Mutations in a minibinder designed against BLOC-1 subunit 7

The target is biogenesis of lysosome-related organelles complex 1 subunit 7 from Spizellomyces, possibly a single domain of it.

Target sequence: MSSPSTTPPVLLTPTLLPLLTHLDIQTLALRTTQSELYTEIEHLSAELQLLHATTTPPIDPQTLAASQNRLALLKKRITNMQGVLKGISDRVGRCENMLAGQTPR

Starting binder sequence: KEESKEELTFARELIELIRRLNRLLRRLANRVKKLGKIAAALAALVAAMASPSGPDGPSVEEVKEFIKEAKKELEEDEEEEEEEERRRRRRR

Here is the predicted structure of the unmutated complex.
């Protein structure tokens, strides 16, 4: 009775769940934006290839390769970020499960 | 010759688009990093609250302050992104 519970999870659940929900919403929004950017980068890579095929004289091969490499690096950065976002979502889900374990069933 | 001039202009615009994409992805990576830090700190807080040895866990006021700071950081990032998008569109 004299032991003040410093952080009883039940009392803090209504405060923590909105923050966890906010993180989920922002994570989903970032994944959606990144998927759109991934598609745009693939479109730019295809347009660059088309430009190369239709210009006279063709684009310098070193310039073409450097540009395609830059686009490939951007796609890889998106893939890496999506992996991090999945990790964030998994961590948030575990926190939600821990908080829900106080009121199971 | 006119097509050659037009093709050089398009190539420069394409290079500028790639540069803008790189800046946007760097900004998105910073947001992902901030979300990761907040999620990790929140997970540590939740674990401390649930710890069986937790008489040394954080107080209710410490938890509320952390939540307030985390919400403020999340809202500041959203406002910065919206303001920068408005500036880009107005520049045209």
């Amino acid at each position: 009775m004299s032991s003040p519970s410093t952080t009883p999870p039940v009392l803090l659940t209504p405060t923590l769940l909105p923050l966890l929900t906010h993180l989920d919403i922002q994570t989903l929004a970032l994944r959606t934006t990144q998927s759109e950017l991934y598609t745009e980068i693939e479109h730019l890579s295809a347009e660059l290839q088309l430009l190369h095929a239709t210009t006279t004289p063709p684009i310098d091969p070193q310039t073409l390769a450097a540009s395609q490499n830059r686009l490939a690096l951007l796609k890889k950065r998106i893939t890496n970020m999506q992996g991090v976002l999945k990790g964030i979502s998994d961590r948030v889900g575990r926190c939600e499960n821990m908080l829900a374990g106080q009121t199971p069933r | 010759k006119e097509e050659s001039k037009e093709e050089l202009t398009f190539a420069r615009e394409l290079i500028e688009l790639i540069r803008r994409l790189n800046r946007l992805l760097r900004r998105l990576a910073n947001r992902v990093k901030k979300l990761g830090k907040i999620a990790a700190a929140l997970a540590a807080l939740v674990a401390a609250m649930a710890s069986p040895s937790g008489p040394d866990g954080p107080s209710v006021e410490e938890v509320k302050e952390f939540i307030k700071e985390a919400k403020k950081e999340l809202e500041e990032d959203e406002e910065e992104e919206e303001e920068e998008e408005r500036r880009r569109r107005r520049r045209r």

All structures and mutational effects described here are computed predictions, not measurements.

1. The first trial makes L28I in the binder's first helix, where leucine rests against target Q34 and M81. Taken on its own, L28I appears to be binding-neutral in the prediction. Isoleucine keeps both partners, and binder R31 gains a hydrogen bond to target Q26. The site seems to accept either isomer, and the starting design remains the parent sequence.

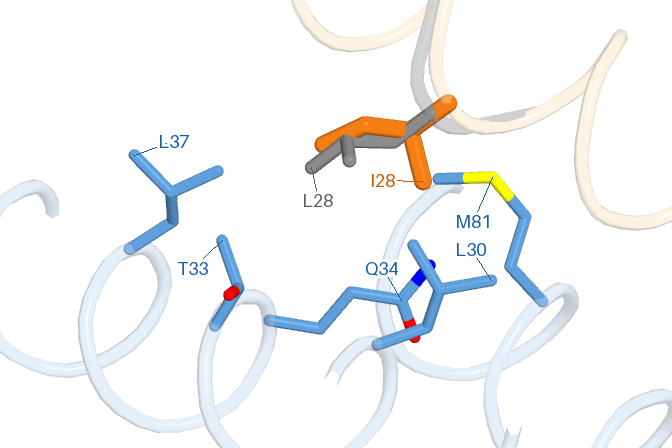
L28I beside target Q34 and M81, with the old side chain in gray, the new one in orange and target residues in blue. Each close-up shows one of several predicted models, with close polar atoms joined by dashes; only those that persist from model to model count as bonds in the text.

2. A39W and M49L are combined in the first helix. Binder A39 only grazes target L23, I88, R91 and V92, while M49 lies against target P9, L12 and L16. Bearing these substitutions, the binder is predicted to bind far less strongly, and the pair is discarded. The complex cannot be modelled reliably, so any explanation is tentative, but tryptophan may be too large for the space around A39.

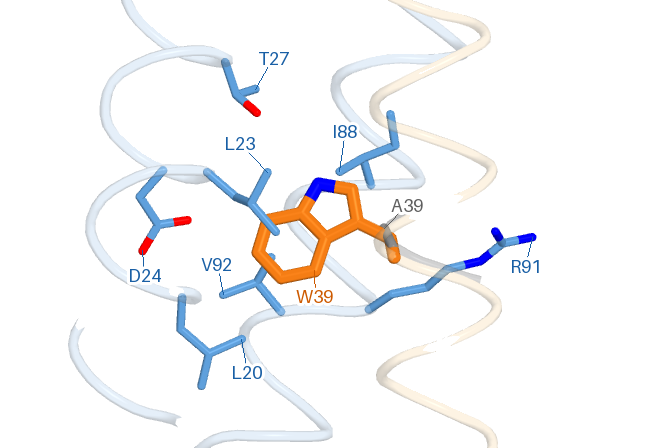
A39W among target L23, I88, R91 and V92.

3. R31L alters a first-helix residue touching target L30, and I67L a second-helix residue touching target T15. Against the target, the pair makes for a worse predicted binder and is rejected. No dependable binding arrangement emerges, so contacts cannot show whether the lost charge or the altered branching is responsible.

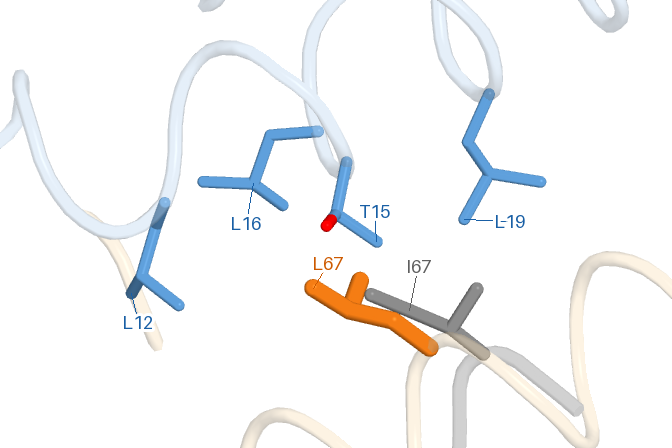
I67L near target L12, T15, L16 and L19.

4. M49L returns alongside I67V, changing the residues that meet target P9, L12 and L16, and target T15, respectively. Binding is evaluated for the pair, which helps it in the prediction, and both mutations enter the parent sequence. Binder L49 retains only target L12, while V67 reaches target T15 and L19. Binder V60 and V63 gain target L12 and L16, respectively, and binder R31 hydrogen-bonds to target Q26. Shorter side chains may let the second helix settle closer, although neither mutation can be credited separately. The tolerance of L49 here also points to A39W as the likelier problem in trial 2.

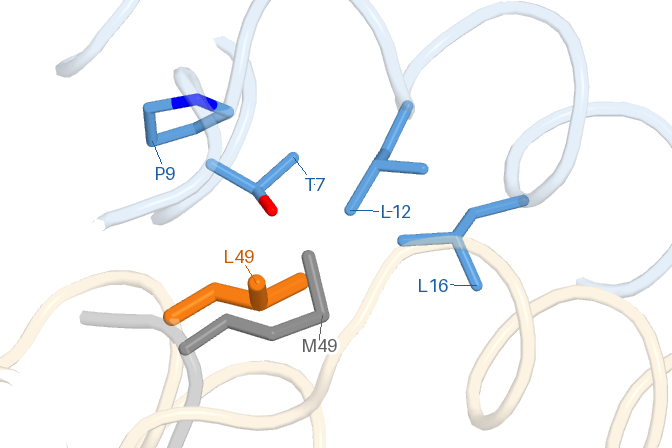
M49L beside target T7, P9, L12 and L16.

5. A40E replaces a first-helix alanine that brushes target R91, and L74E a second-helix leucine that sits against target H22 and L23. Should these be adopted, the target is expected to be held more weakly, so the parent sequence is kept. Binder E40 contacts target R91 without a salt bridge. Binder E74 makes only glancing contact with target H22 and Q26, and binder E78 loses its hydrogen bond to H22. Exchanging nonpolar packing for a charge at position 74 is a plausible cause, though it is not isolated.

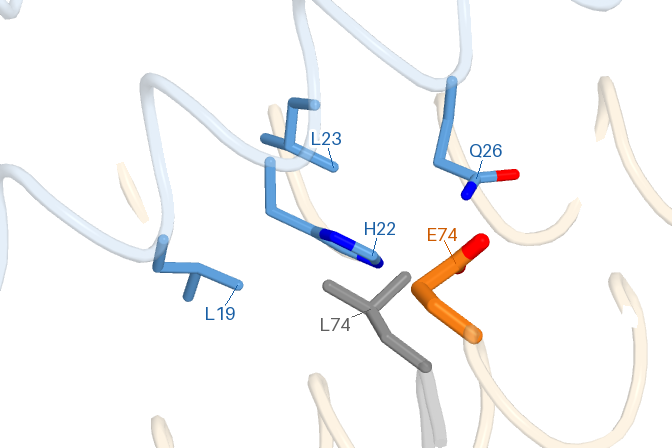
L74E near target H22, L23 and Q26.

6. L21F and A70S change binder residues that touch target L74 and L19, respectively. Taken together, they appear binding-neutral in the model and are not retained. The phenylalanine spans target L37, I41 and L74, the serine keeps L19, and binder L25 gains target R77. There seems to be room for a ring at position 21, but the wider contact brings no net benefit in this pairing.

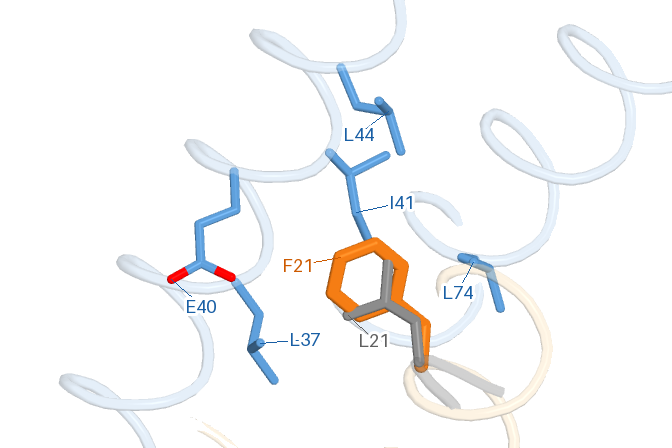
L21F among target L37, I41 and L74.

7. This trial makes L42P and E78P. Binder L42 lies against target L19 and L20 from the first helix, and E78 hydrogen-bonds to target H22 and Q26 from the second. Bearing both prolines, the binder is predicted to bind far less strongly, and they are discarded. Binder P42 keeps only target L20, P78 has no persistent partner, and binder L24 loses target L37, although V63 gains target T15. Proline cannot donate a backbone hydrogen bond, so helix distortion probably compounds the lost side-chain interactions.

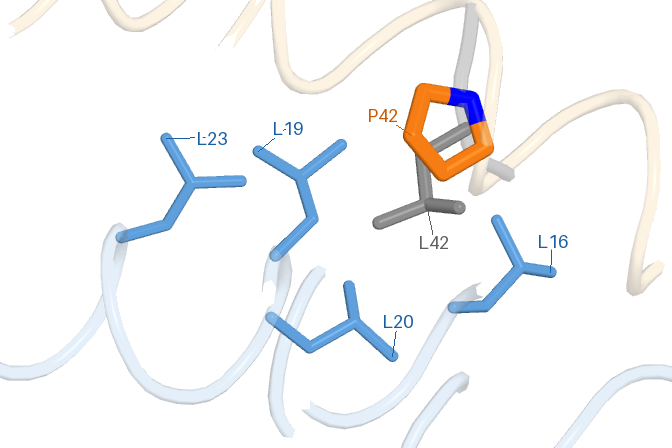
L42P beside target L19 and L20.

8. A40Q and L74W revisit the binder alanine at the edge of target R91 and the leucine against target H22 and L23. Against the target, they make for a worse predicted binder and are rejected. Binder Q40 meets target R91, and W74 covers target L19, H22 and L23. However, binder E78 again loses its hydrogen bond to H22, while binder L35 and E7 lose target L30 and T55, respectively. Leucine may fit position 74 better than a charged or bulky residue, but both trials also enlarge A40, which could equally contribute.

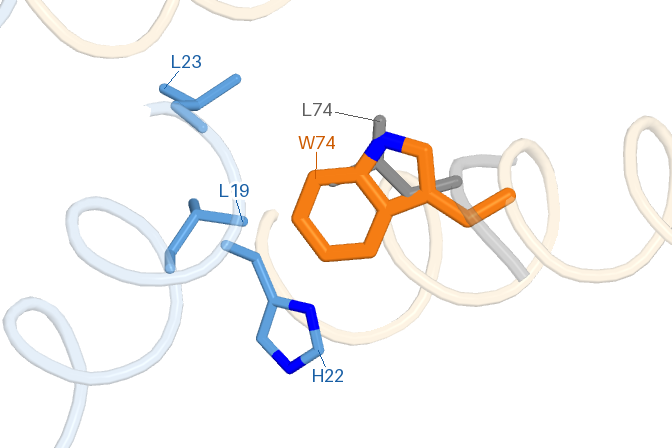
L74W against target L19, H22 and L23.

9. A47L and L49W enlarge first-helix residues, of which A47 lightly touches target M98 and L49 contacts target L12. Binding is evaluated for the pair, which hurts it in the prediction, and the parent sequence stands. Binder L47 rests on target M98, and W49 spreads over target P8, P9, L12, L16 and L99, while binder E7 loses target T55. The contacts do not readily explain the decline, though the added bulk may impair the overall fit.

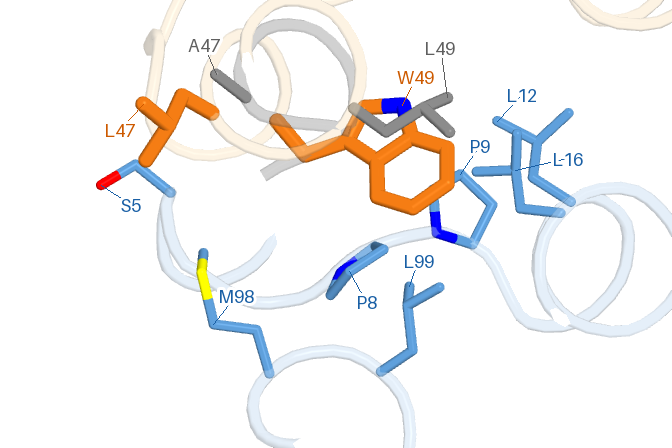
L49W and A47L near target P9, L12, L16, M98 and L99.

10. V32I extends a first-helix valine that meets target M81, V84 and L85. Should it be adopted, the target is expected to be held about equally tightly, so it is not carried forward. Isoleucine keeps the same partners, while binder E7, L24 and L28 lose target T55, L37 and M81, respectively. The hydrophobic patch apparently accommodates the extra carbon without net gain.

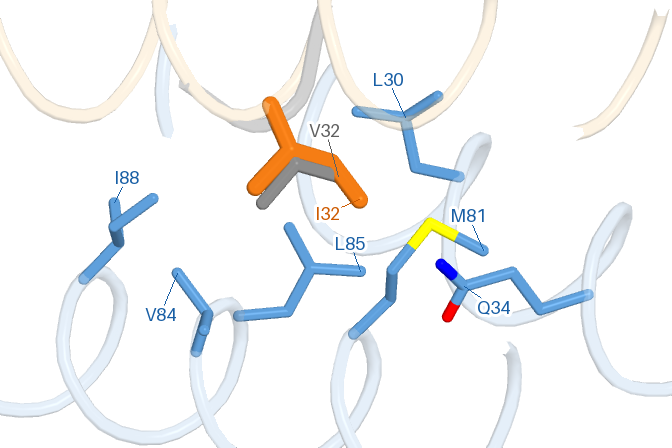
V32I against target M81, V84 and L85.

11. A50V changes a first-helix alanine with no consistent target contact. Taken on its own, A50V appears to favor predicted binding, and it joins the parent sequence. The valine reaches target P9 and Q102, although binder E7 loses target T55. A modest nonpolar side chain probably fills vacant space between these regions, which lie near opposite ends of the target chain.

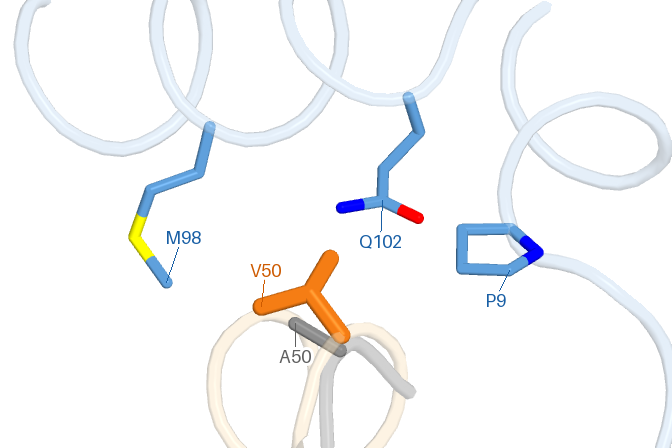
A50V near target P9, M98 and Q102.

12. L25V is combined with V32I in the first helix. Binder L25 contacts target L74 and I78, and V32 contacts target M81, V84 and L85. Bearing both substitutions, the binder is predicted to bind more strongly and becomes the parent sequence. Binder V25 adds target R77, and I32 keeps the same partners. Binder E7 and F10 gain target P58, and binder I18 gains target S67. Meanwhile, binder F10 and L21 lose target L48 and L74, respectively, and binder N22 loses its hydrogen bond to R77. These scattered changes suggest a reseating of the helix. The earlier neutrality of V32I points toward L25V or the combination, but L25V is not tested alone.

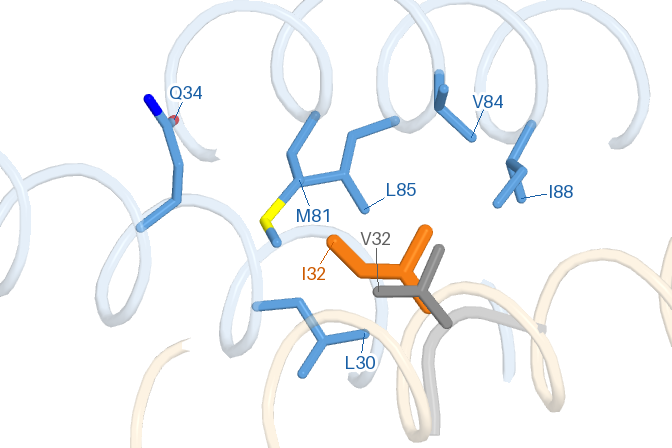
V32I beside target M81, V84 and L85.

13. K64R replaces a second-helix lysine that skims target T15. Against the target, it makes for an essentially unchanged binder in the prediction and is not kept. Arginine remains just as peripheral, although binder R20 forms a salt bridge with target E40. Conserving the charge at so marginal a site probably changes little.

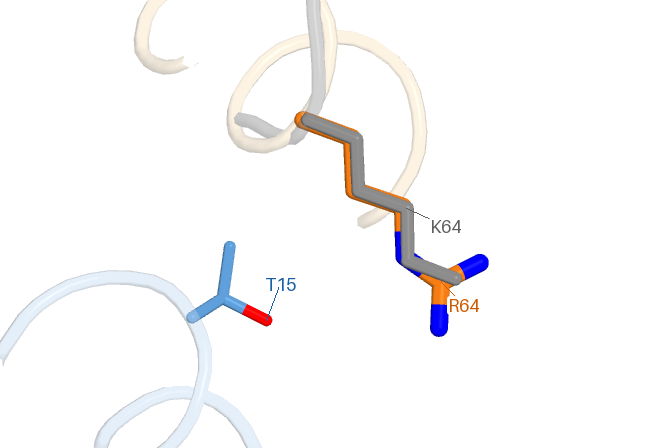
K64R near target T15.

14. F10R and V50L lie toward opposite ends of the first helix. Binder F10 contacts target L51, P58 and I59, and V50 contacts target P9 and Q102. Binding is evaluated for the pair, which neither helps nor hurts it in the model, leaving the parent sequence in place. Binder R10 trades its packing for a salt bridge with target E47, and L50 adds target M98. Binder L8 gains target P58, while binder L14 exchanges target L44 for E47. The gains and losses may cancel.

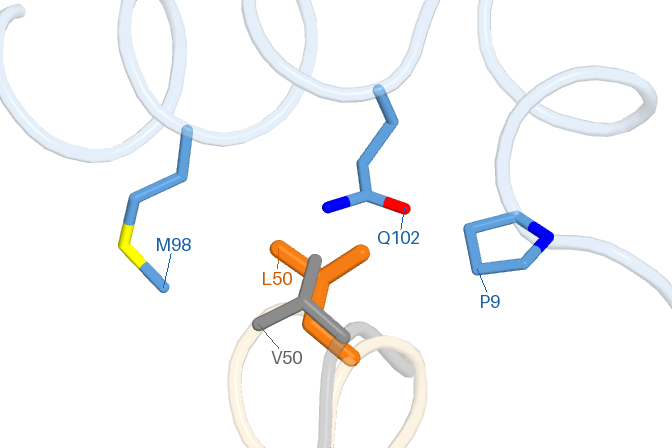
V50L among target P9, M98 and Q102.

15. E3P alters a loop residue near the binder's amino terminus that has no lasting target contact. Should it be adopted, the target is expected to be held about equally tightly, and it is set aside. The proline also lacks a partner, and the salt bridge between binder R20 and target E40 reappears. Unlike those in trial 7, this proline lies outside the helices and interface, which probably explains its tolerance.

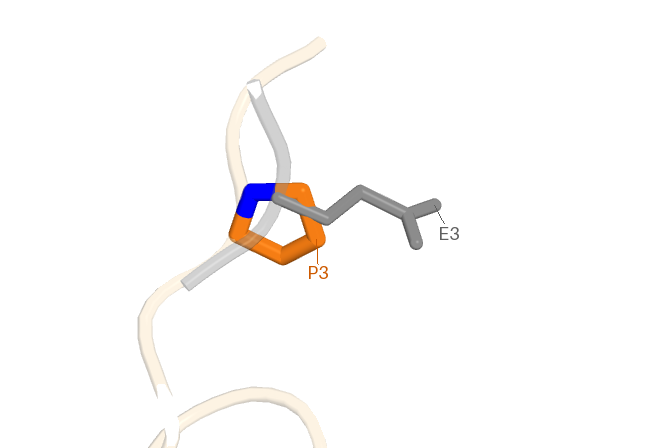
E3P, with no target residue close enough to be drawn.

16. A29Y changes a first-helix alanine that grazes target R77 and M81, and F66W a second-helix phenylalanine against target L19. Taken together, they appear to disfavor predicted binding and are rejected. Binder Y29 rests on target M81, and W66 keeps L19. Binder L49 and the backbone of binder P58 engage target T7, and binder R20 again pairs with target E40. These contacts do not account for the decline, though crowding by either larger side chain is possible.

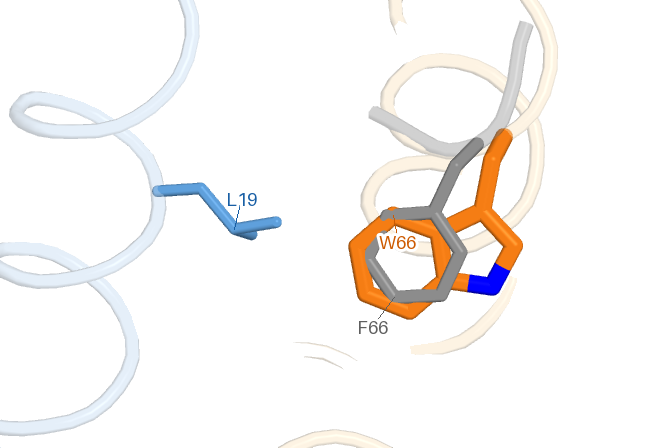
F66W beside target L19.

17. L35Q replaces a first-helix leucine surrounded by target L23, Q26, T27, L30 and I88, and D56E a loop residue without a stable partner. Bearing these substitutions, the binder is predicted to bind with roughly unchanged strength, and neither is retained. Binder Q35 keeps much of the packing and hydrogen-bonds to target T27 and the backbone of L23. Binder E56 and L45 reach target T6 and L16, respectively, and the hydrogen bond to target Q26 passes from binder E78 to D77. Satisfying the glutamine's amide may offset its lower hydrophobicity.

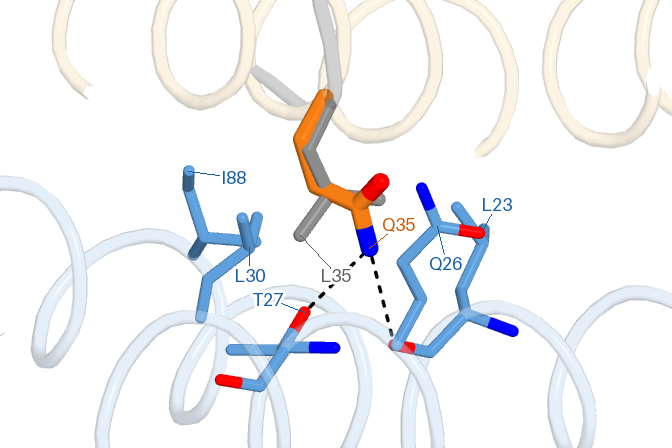
L35Q among target L23, Q26, T27, L30 and I88.

18. A11L and L21G change first-helix residues that touch target I59 and I41, respectively. Against the target, they make for a worse predicted binder and are discarded. Binder L11 only brushes target T63, G21 only brushes target L74, and binder E7 and F10 both lose target P58. Glycine probably removes useful packing and weakens the helix, while leucine may displace the target loop around I59. The two effects cannot be separated.

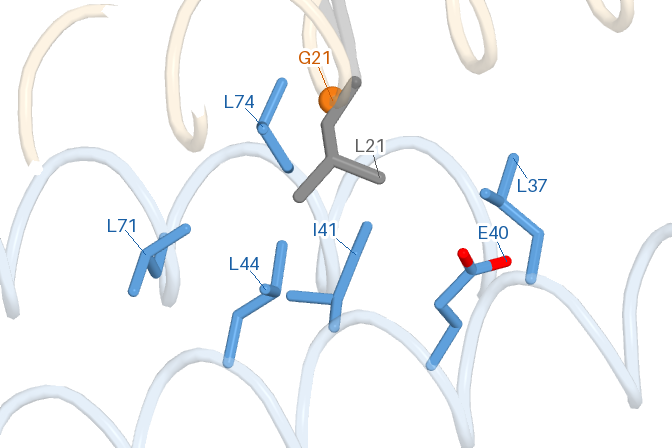
L21G near target L37, I41 and L74.

The best design is that of trial 12, carrying L25V, V32I, M49L, A50V and I67V. Its interface is modelled with confidence, and it is predicted to bind far better than the starting design.

Final binder sequence: KEESKEELTFARELIELIRRLNRLVRRLANRIKKLGKIAAALAALVAALVSPSGPDGPSVEEVKEFVKEAKKELEEDEEEEEEEERRRRRRR

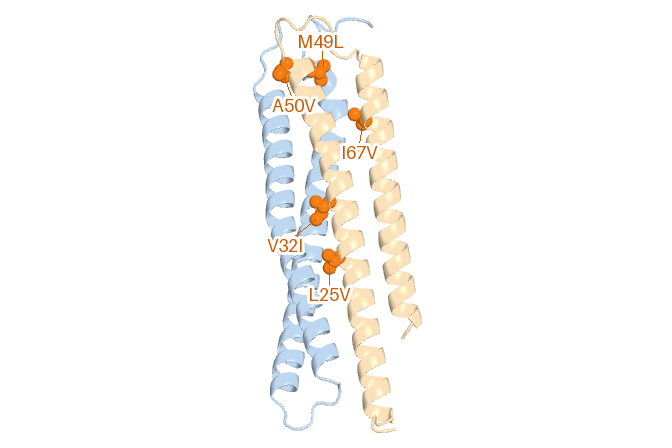
The final complex, with the target in pale blue, the binder in pale orange and side chains that differ from the start as orange spheres.

The predictions favor a long, mostly aliphatic binding face. On the binder's first helix, L14, L17, I18, L21 and L24 cover target L37, I41, L44, L48 and L71, while F10 and A11 meet the target's P58–I59 loop. Binder V25, L28 and I32 follow the target helix from L74 to L85. Binder L35, I38 and L42 meet the stretch from target L19 to L30, and V46, L49 and V50 gather target P9, L12 and the region from C95 to Q102. On the second helix, binder V63, F66, V67, A70 and L74 line the target from L12 to L23, with E78 supplying hydrogen bonds to target H22 and Q26.

Small adjustments fare best in the models: valine at binder position 50, and the pairs L49 with V67 and V25 with I32. Polar residues at positions 10 and 35 appear acceptable where they find a salt bridge or hydrogen bond. The predictions disfavor designs with proline in the interface helices, glycine at 21, glutamate at 74, tryptophan at 39, 49, 66 or 74, or the R31L and I67L pair. They also lean toward retaining alanine at 11, 29, 40 and 47. These cautions all come from paired mutations, so individual responsibility remains uncertain, but broader contact alone does not ensure better predicted binding.